# Tuning an antibody Fv against a GNAT family N-acetyltransferase

The antibody covered a mostly helical surface of a GNAT family N-acetyltransferase from Eubacteriales. Acidic side chains dominated this surface, alongside an arginine and a patch of leucines. All structures and binding effects described here came from computation, not from measurement.

Target sequence: MKIKKLTKKHTDDALTLCLDVFLQFEAPDYTEEGVEEFRNTLGNADFVKNLRLYGAFENDELAGVLATRDTNHISLFFVKAEYQRRGIGKRLFLHMLKDCDCKEFTVNSSPYAVEIYRHLGFNETDTEQTTNGIRYTPMKYSQ

Starting antibody: VH: EVQLQESGPSLVKPSQTLSLTCSVTGDPVTRYRSSWIRKFPGNKLEYMGYINSRAKIYYHPSLKSRISITRDTSKNQYYLQLNSVTTEDTATYYCARGYLEYWGQGTSVTVSS VL: DIVLTQSPATLSVTPGDSVSLSCRASQSVRLFLHWYQQKSHESPRLLIKYAALLESGIPSRFSGSGSGTDFTLSINSVETEDFGMYFCQQDLEKPITFGGGTKLEIK

Predicted complex (target, then binder):
Amino acid sequence: MKIKKLTKKHTDDALTLCLDVFLQFEAPDYTEEGVEEFRNTLGNADFVKNLRLYGAFENDELAGVLATRDTNHISLFFVKAEYQRRGIGKRLFLHMLKDCDCKEFTVNSSPYAVEIYRHLGFNETDTEQTTNGIRYTPMKYSQ
Amino acid sequence: EVQLQESGPSLVKPSQTLSLTCSVTGDPVTRYRSSWIRKFPGNKLEYMGYINSRAKIYYHPSLKSRISITRDTSKNQYYLQLNSVTTEDTATYYCARGYLEYWGQGTSVTVSS
Amino acid sequence: DIVLTQSPATLSVTPGDSVSLSCRASQSVRLFLHWYQQKSHESPRLLIKYAALLESGIPSRFSGSGSGTDFTLSINSVETEDFGMYFCQQDLEKPITFGGGTKLEIK
Repeated sequence: MKIKKLTKKHTDDALTLCLDVFLQFEAPDYTEEGVEEFRNTLGNADFVKNLRLYGAFENDELAGVLATRDTNHISLFFVKAEYQRRGIGKRLFLHMLKDCDCKEFTVNSSPYAVEIYRHLGFNETDTEQTTNGIRYTPMKYSQ
Repeated sequence: EVQLQESGPSLVKPSQTLSLTCSVTGDPVTRYRSSWIRKFPGNKLEYMGYINSRAKIYYHPSLKSRISITRDTSKNQYYLQLNSVTTEDTATYYCARGYLEYWGQGTSVTVSS
Repeated sequence: DIVLTQSPATLSVTPGDSVSLSCRASQSVRLFLHWYQQKSHESPRLLIKYAALLESGIPSRFSGSGSGTDFTLSINSVETEDFGMYFCQQDLEKPITFGGGTKLEIK
């Protein structure tokens, strides 16, 4: 398994993985508004160009993606279903931590992912909120 | 088992209004985007427009002045009205749902004197 | 408006052949390209979404690739039930548009 910072040539593959996992695991709990908002975010060129992307590869296949914006905000964090529960998410997170010179990291966690972020060392900073059909819980990690 | 079924006239005279109904079963009409698509003679497809779960509307710019898409949640139906039709509006009309995962079987409409 | 150009217009093959259908966009649609099959006297059926994601219930002999402006639908070992029309569609920008189609027919 190999983890690396992704270049422009991998961006669409990475975003497709994010859409696939989102549609499978998170979208069932969302309204059409929330699904459309997520889709539109990935379609926004300004959002995408400001992402720092990391990918995990298994047998030369992209298995997981972690993306940050604004240096220290986790915007996307997805692992393919067949590669889940193998520590790939944790390895992606640790790789990002080493690559970023930041004291704190934030995320707006889906209901599905709150326990995953808690196990990584994130703590909730507010209760679950809903904006544009997206349910999320703000969380923070401090080094 | 979400199912979509188109209904309406098969023949409409020029200058009249074409009115079609899409009946939805197996799920509320309001849960996902509700679309109308048509296929012209010669296999050309046109995405006519939609109404989404929040009642936001999209119409193809070429139809904007004469198209209306509405819904009735109590009947679990949504509708197409196309005003001032011409022979160029002759097509098979489909209702479709979501991001086009579900399609009705289509209804053939001829615009002719 | 984003124009989608499909080629070839007609593709004649023998069952068992592997084929590729092309869709080219007049400007980048990124990953927002979807593929549909329409057999005679049937409604369109979604095959591939977001360039490469196989829709539930679609046989694994279908696959999609590409991003930006150049996209490919591949059918590994064509079966007799696969003959018909294939359309690409983009929904990154409005107006939402379809390609002109490729007819897959028996040789």

HC and LC mark the antibody's heavy and light chains, each numbered sequentially, and residues without either label belong to the target. At the start, the HC faced Glu32, Glu33, Glu36 and Arg39, while the LC stretched from Asp12 across Leu15 and Leu19 to Arg39, Leu42 and Gly43. Each variant was made from, and compared with, the best design so far.

## 1. LC Tyr50

Methionine went in place of LC Tyr50, a CDR-L2 residue lying against Leu19 and Arg39. The predicted effect was strongly negative. No reliable binding pose emerged, suggesting that a flexible chain could not stand in for the flat, hydroxyl-bearing ring.

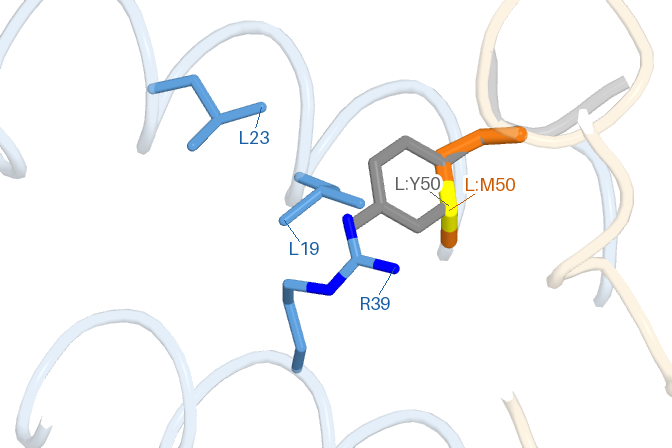
Methionine in place of LC Tyr50 near Leu19, Leu23 and Arg39, with the old side chain gray, the new one orange and target residues blue. Here and below, any dashes link polar atoms that lie close in one sampled model; some don't hold up in repeat predictions, and the text doesn't count them.

## 2. HC Ser53

This variant had alanine in place of HC Ser53, which hydrogen-bonded to Glu32 from CDR-H2. It was a poorer predicted binder. Alanine rested against Glu32 and bonded to it through the backbone, but a methyl group probably suited this acidic neighbor less than a hydroxyl did.

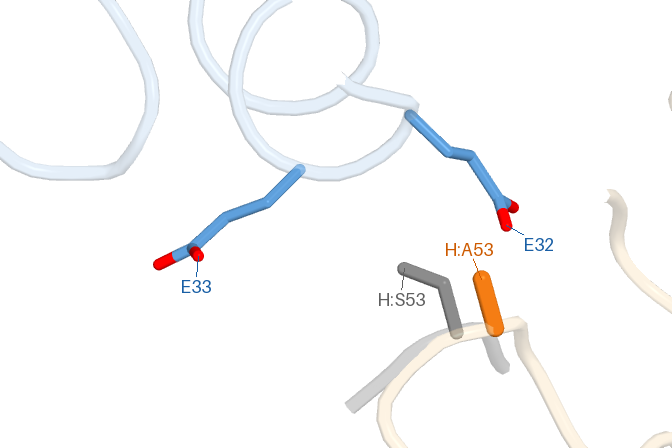
Alanine in place of HC Ser53, beside Glu32 and Glu33.

## 3. HC Arg54

Next came serine in place of HC Arg54, whose side chain lay along Glu33 in a salt bridge. The predicted effect was positive, and this became the best design so far. Serine only grazed Glu33, so the contacts do not explain the gain. Exposed salt bridges can be worth little once the costs of shedding water and immobilizing a long side chain are paid.

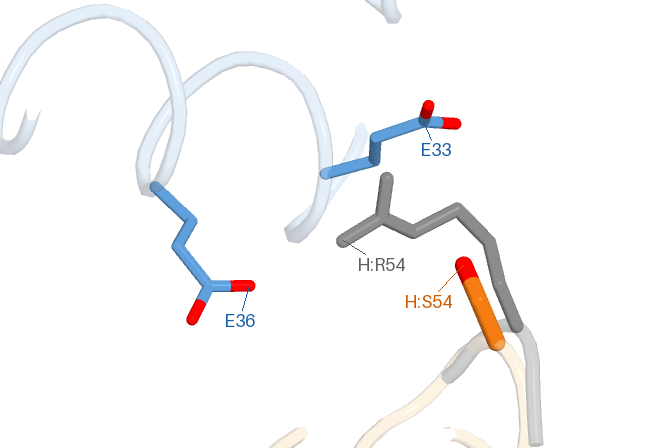
Serine in place of HC Arg54, with Glu33 and Glu36.

## 4. LC Leu92

In CDR-L3, phenylalanine was put in place of LC Leu92, which sat against Gly43. The result was a poorer predicted binder. The ring still met Gly43, and HC Tyr99 gained a hydrogen bond to Glu36, but LC Phe32 lost contact with Leu42. The added bulk may have disturbed nearby packing.

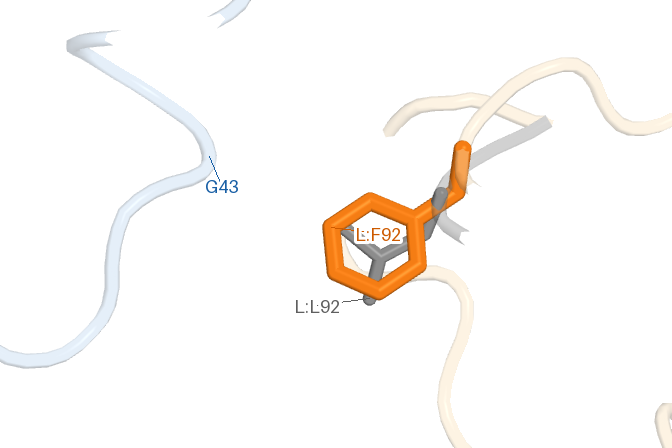
Phenylalanine in place of LC Leu92, next to Gly43.

## 5. LC Ala52

Lysine was tried in place of LC Ala52, a CDR-L2 residue with no lasting target contact. This variant was a far better predicted binder and took over as the best design so far. Lysine formed a salt bridge with Asp13 and lay against Thr16. LC Leu31 also reached Thr16, and HC Tyr32 met Glu32. Length and positive charge together probably let lysine engage an unused carboxylate.

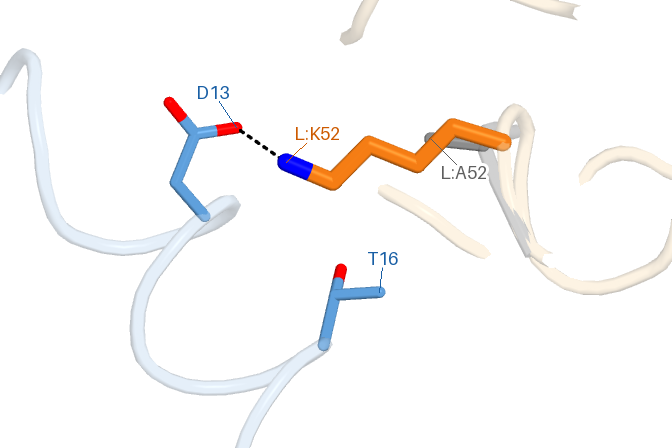
Lysine in place of LC Ala52, with Asp13 and Thr16.

## 6. LC Leu92

Phenylalanine in place of LC Leu92, still Gly43's neighbor, was retested with LC Lys52 present. The predicted effect was neutral, and leucine stayed. The ring touched Gly43, and LC Phe32 again lost Leu42, while LC Arg30 gained packing against Asp12 and LC Ser67 lost it. In neither background did the larger side chain find a new partner.

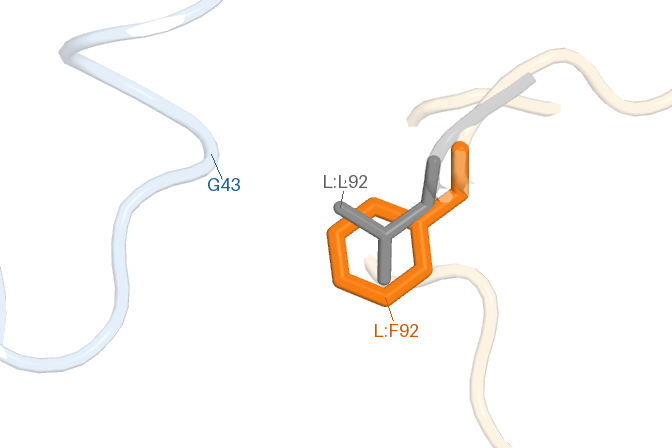
Phenylalanine in place of LC Leu92 in the LC Lys52 background, beside Gly43.

## 7. LC Tyr50

Here aspartate stood in place of LC Tyr50, which now hydrogen-bonded to Arg39 while resting on Leu19. It was a far poorer predicted binder, and the complex could not be modelled with confidence. Although aspartate can pair with arginine, it was probably too short and polar to cover Leu19, and it added negative charge to an acidic neighborhood.

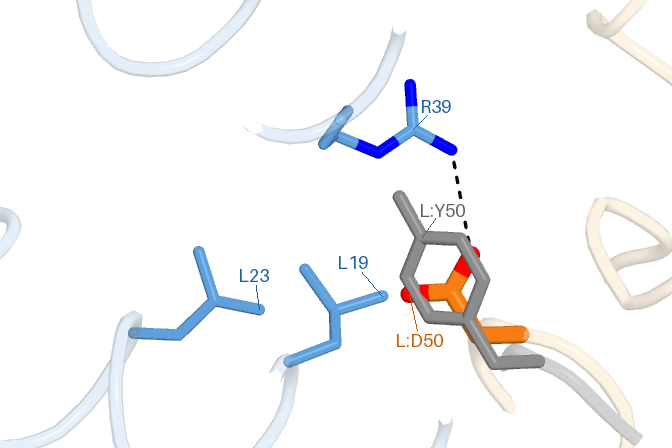
Aspartate in place of LC Tyr50, near Leu19, Leu23 and Arg39.

## 8. HC Tyr99

The mutation was valine in place of HC Tyr99, the CDR-H3 residue leaning on Arg39. Its predicted effect was negative. Valine made no consistent target contact, and hydrogen bonds from HC Asn52 to Glu36 and from LC Tyr50 to Arg39 disappeared. The ring may have steadied Arg39 and its surroundings from a distance valine could not span.

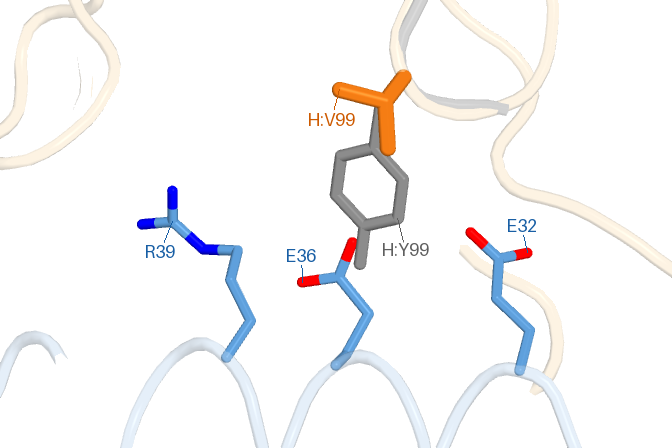
Valine in place of HC Tyr99, with Glu32, Glu36 and Arg39.

## 9. LC Lys52

Asparagine went in place of LC Lys52, the partner of Asp13 and Thr16. A poorer predicted binder resulted. Asparagine scarcely reached either residue, and HC Ser54 lost a hydrogen bond it had been making to Glu33. Like alanine, asparagine is short and uncharged, which supports the inference that reach and charge mattered here.

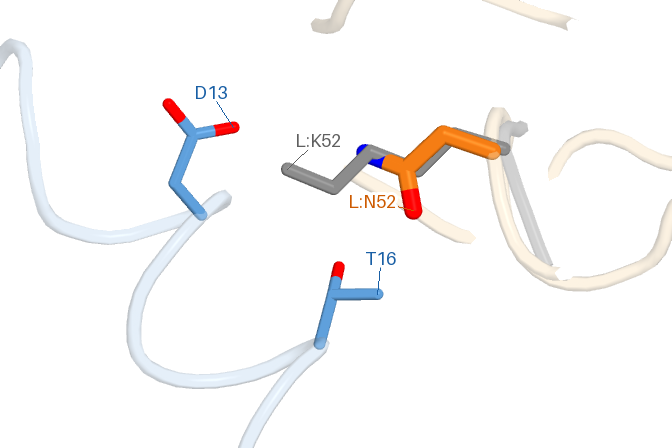
Asparagine in place of LC Lys52, near Asp13 and Thr16.

## 10. LC Leu31

In CDR-L1, phenylalanine was placed in place of LC Leu31, then touching Leu15 and Thr16. The predicted effect was positive, making this the best design so far. The ring kept those contacts and extended to Asp12. Broader coverage of the helix apparently outweighed losing the HC Ser54 hydrogen bond to Glu33 and the packing of LC Ser67 against Asp12.

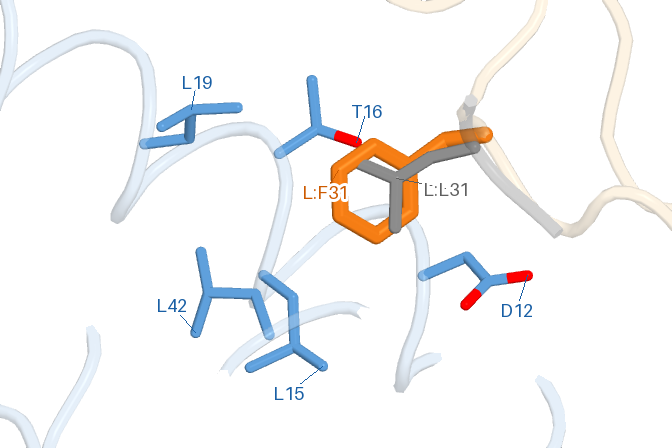
Phenylalanine in place of LC Leu31, among Asp12, Leu15, Thr16, Leu19 and Leu42.

## 11. LC Leu53

This variant carried alanine in place of LC Leu53, which lay across Thr16 and Asp20. It proved a much poorer predicted binder. Alanine had no stable hold on the target, and LC Lys52 came away from Thr16, although HC Ser53 regained its hydrogen bond to Glu32. Leucine's bulk probably both covered the helix and supported the neighboring lysine.

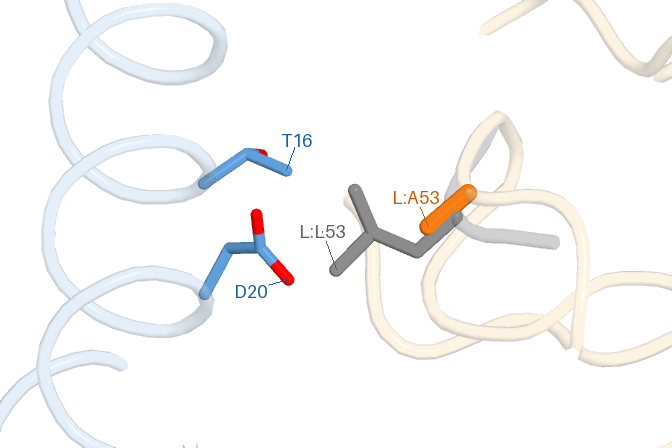
Alanine in place of LC Leu53, opposite Thr16 and Asp20.

## 12. LC Tyr50

Tryptophan was introduced in place of LC Tyr50, still on Leu19 and hydrogen-bonded to Arg39. The predicted effect was sharply negative. The larger ring touched Leu19, Leu23 and Arg39 but made no hydrogen bond to the arginine. Taken with methionine and aspartate, this suggests that the site needed tyrosine's particular shape and hydroxyl.

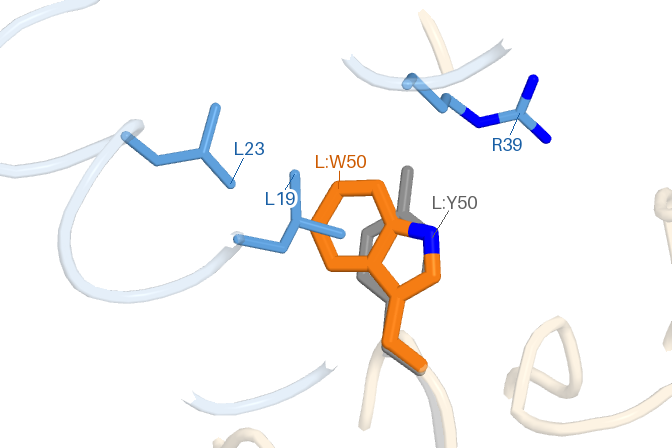
Tryptophan in place of LC Tyr50, with Leu19, Leu23 and Arg39.

## 13. HC Tyr32

In CDR-H1, valine went in place of HC Tyr32, which rested against Glu32. The variant was neither a better nor a poorer predicted binder, so tyrosine remained. Valine only brushed Glu32, implying that the ring's contact had contributed little.

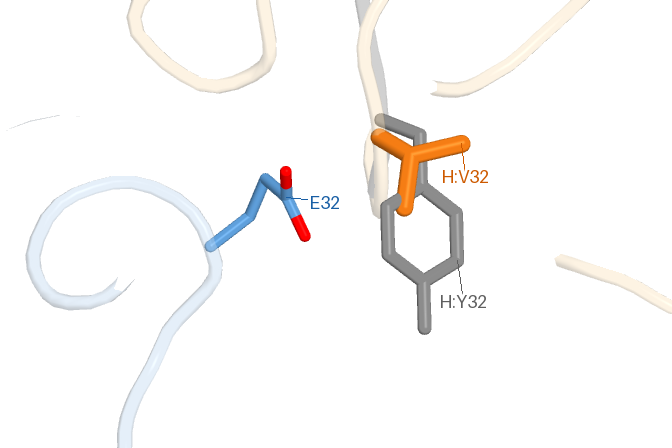
Valine in place of HC Tyr32, near Glu32.

## 14. HC Ser53

Glutamine was tested in place of HC Ser53, which in this design sat against Glu32. The predicted effect was negative. Glutamine also met Glu32, but neighboring HC Asn52 lost its hydrogen bond to Glu36. Since alanine had also done worse, the position seemed to prefer a side chain both small and polar.

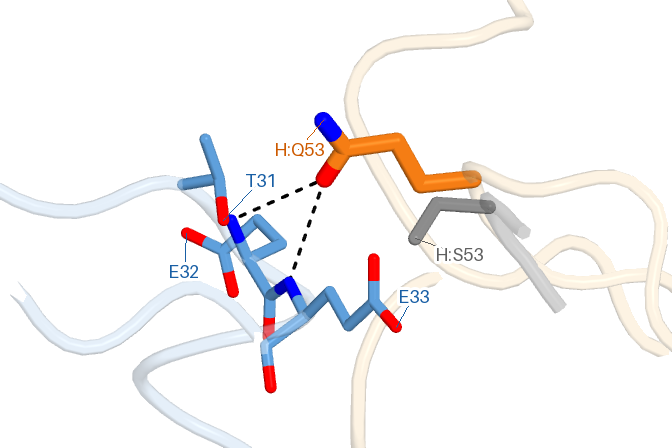
Glutamine in place of HC Ser53, beside Thr31, Glu32 and Glu33.

## 15. HC Tyr32

Asparagine was put in place of HC Tyr32, again removing the ring from Glu32. The predicted effect was negligible, and the mutation was not kept. Asparagine hardly met Glu32, while HC Ser53 and HC Ser54 gained hydrogen bonds to Glu32 and Glu33, respectively. As with valine, the position appeared tolerant.

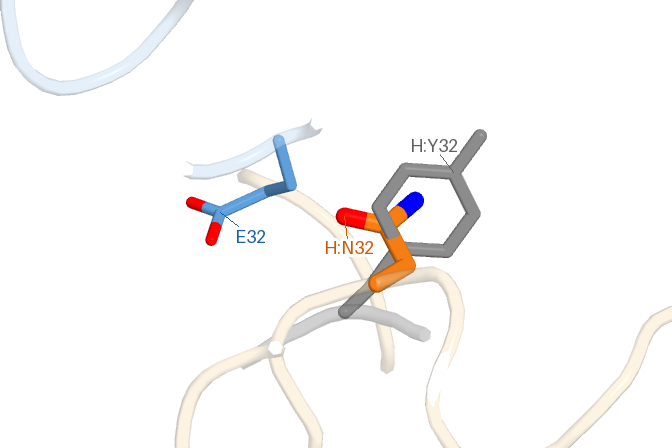
Asparagine in place of HC Tyr32, near Glu32.

## 16. LC Phe31

Lysine went in place of LC Phe31, which covered Asp12, Leu15 and Thr16. This was a far poorer predicted binder, for which no dependable pose was found. Despite the nearby aspartates, the site probably needed a nonpolar side chain such as leucine or phenylalanine, since burying a charge against Leu15 would be costly.

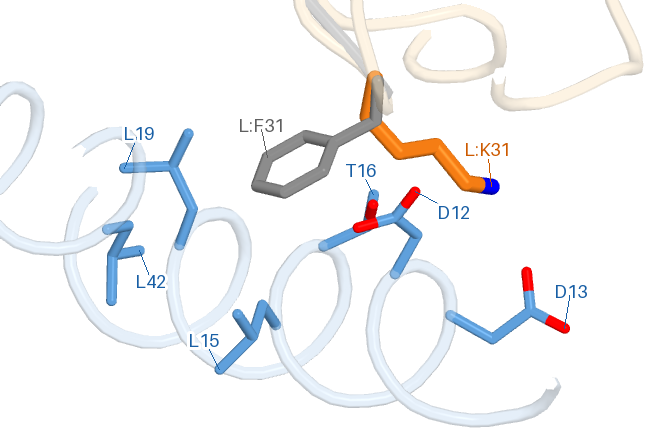
Lysine in place of LC Phe31, laid onto the earlier design's pose, with Asp12, Asp13, Leu15, Thr16, Leu19 and Leu42.

## The best design

Variant 10 was the best overall, combining serine in place of HC Arg54, lysine in place of LC Ala52 and phenylalanine in place of LC Leu31. It was a far better predicted binder than the starting antibody, with a confidently modelled interface.

Final sequence: VH: EVQLQESGPSLVKPSQTLSLTCSVTGDPVTRYRSSWIRKFPGNKLEYMGYINSSAKIYYHPSLKSRISITRDTSKNQYYLQLNSVTTEDTATYYCARGYLEYWGQGTSVTVSS VL: DIVLTQSPATLSVTPGDSVSLSCRASQSVRFFLHWYQQKSHESPRLLIKYAKLLESGIPSRFSGSGSGTDFTLSINSVETEDFGMYFCQQDLEKPITFGGGTKLEIK

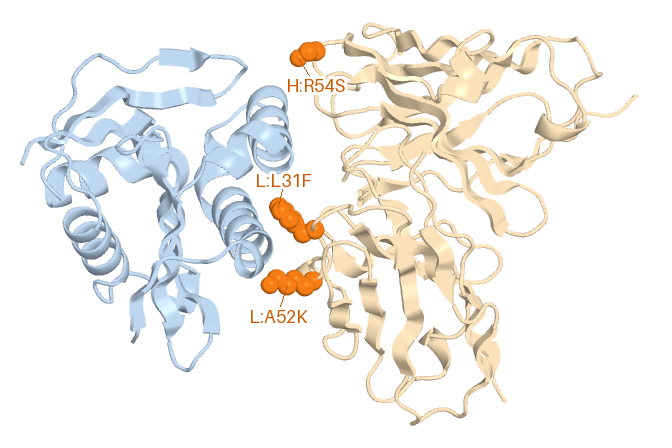
The whole final complex, with the target pale blue, the antibody pale orange and the side chains that differ from the start as orange spheres.

## What this target wants from a binder

The predictions favor close coverage of the helix from Asp12 to Asp20, with phenylalanine at LC 31 over Leu15, leucine at LC 53 over Thr16 and Asp20, and a long, positive side chain at LC 52 for Asp13. Around Arg39 they favor tyrosine at both LC 50 and HC 99. Near Glu32 and Glu33, serine is preferred at HC 53 and HC 54, whereas HC 32 is permissive.

The modelled interface also includes salt bridges from LC Arg30 to Asp12, LC Asp91 to Arg39 and HC Arg33 to Glu36, the HC Asn52 hydrogen bond to Glu36, and LC Phe32 against Arg39, Leu42 and Gly43. None of these antibody residues was varied, so their importance is untested.

The predictions argue against replacing LC Tyr50, shrinking LC Leu53 or HC Tyr99, and enlarging LC Leu92. They also discourage adding positive charge simply because the surface is acidic: it helped at LC 52, was better removed at HC 54, and was highly unfavorable at LC 31.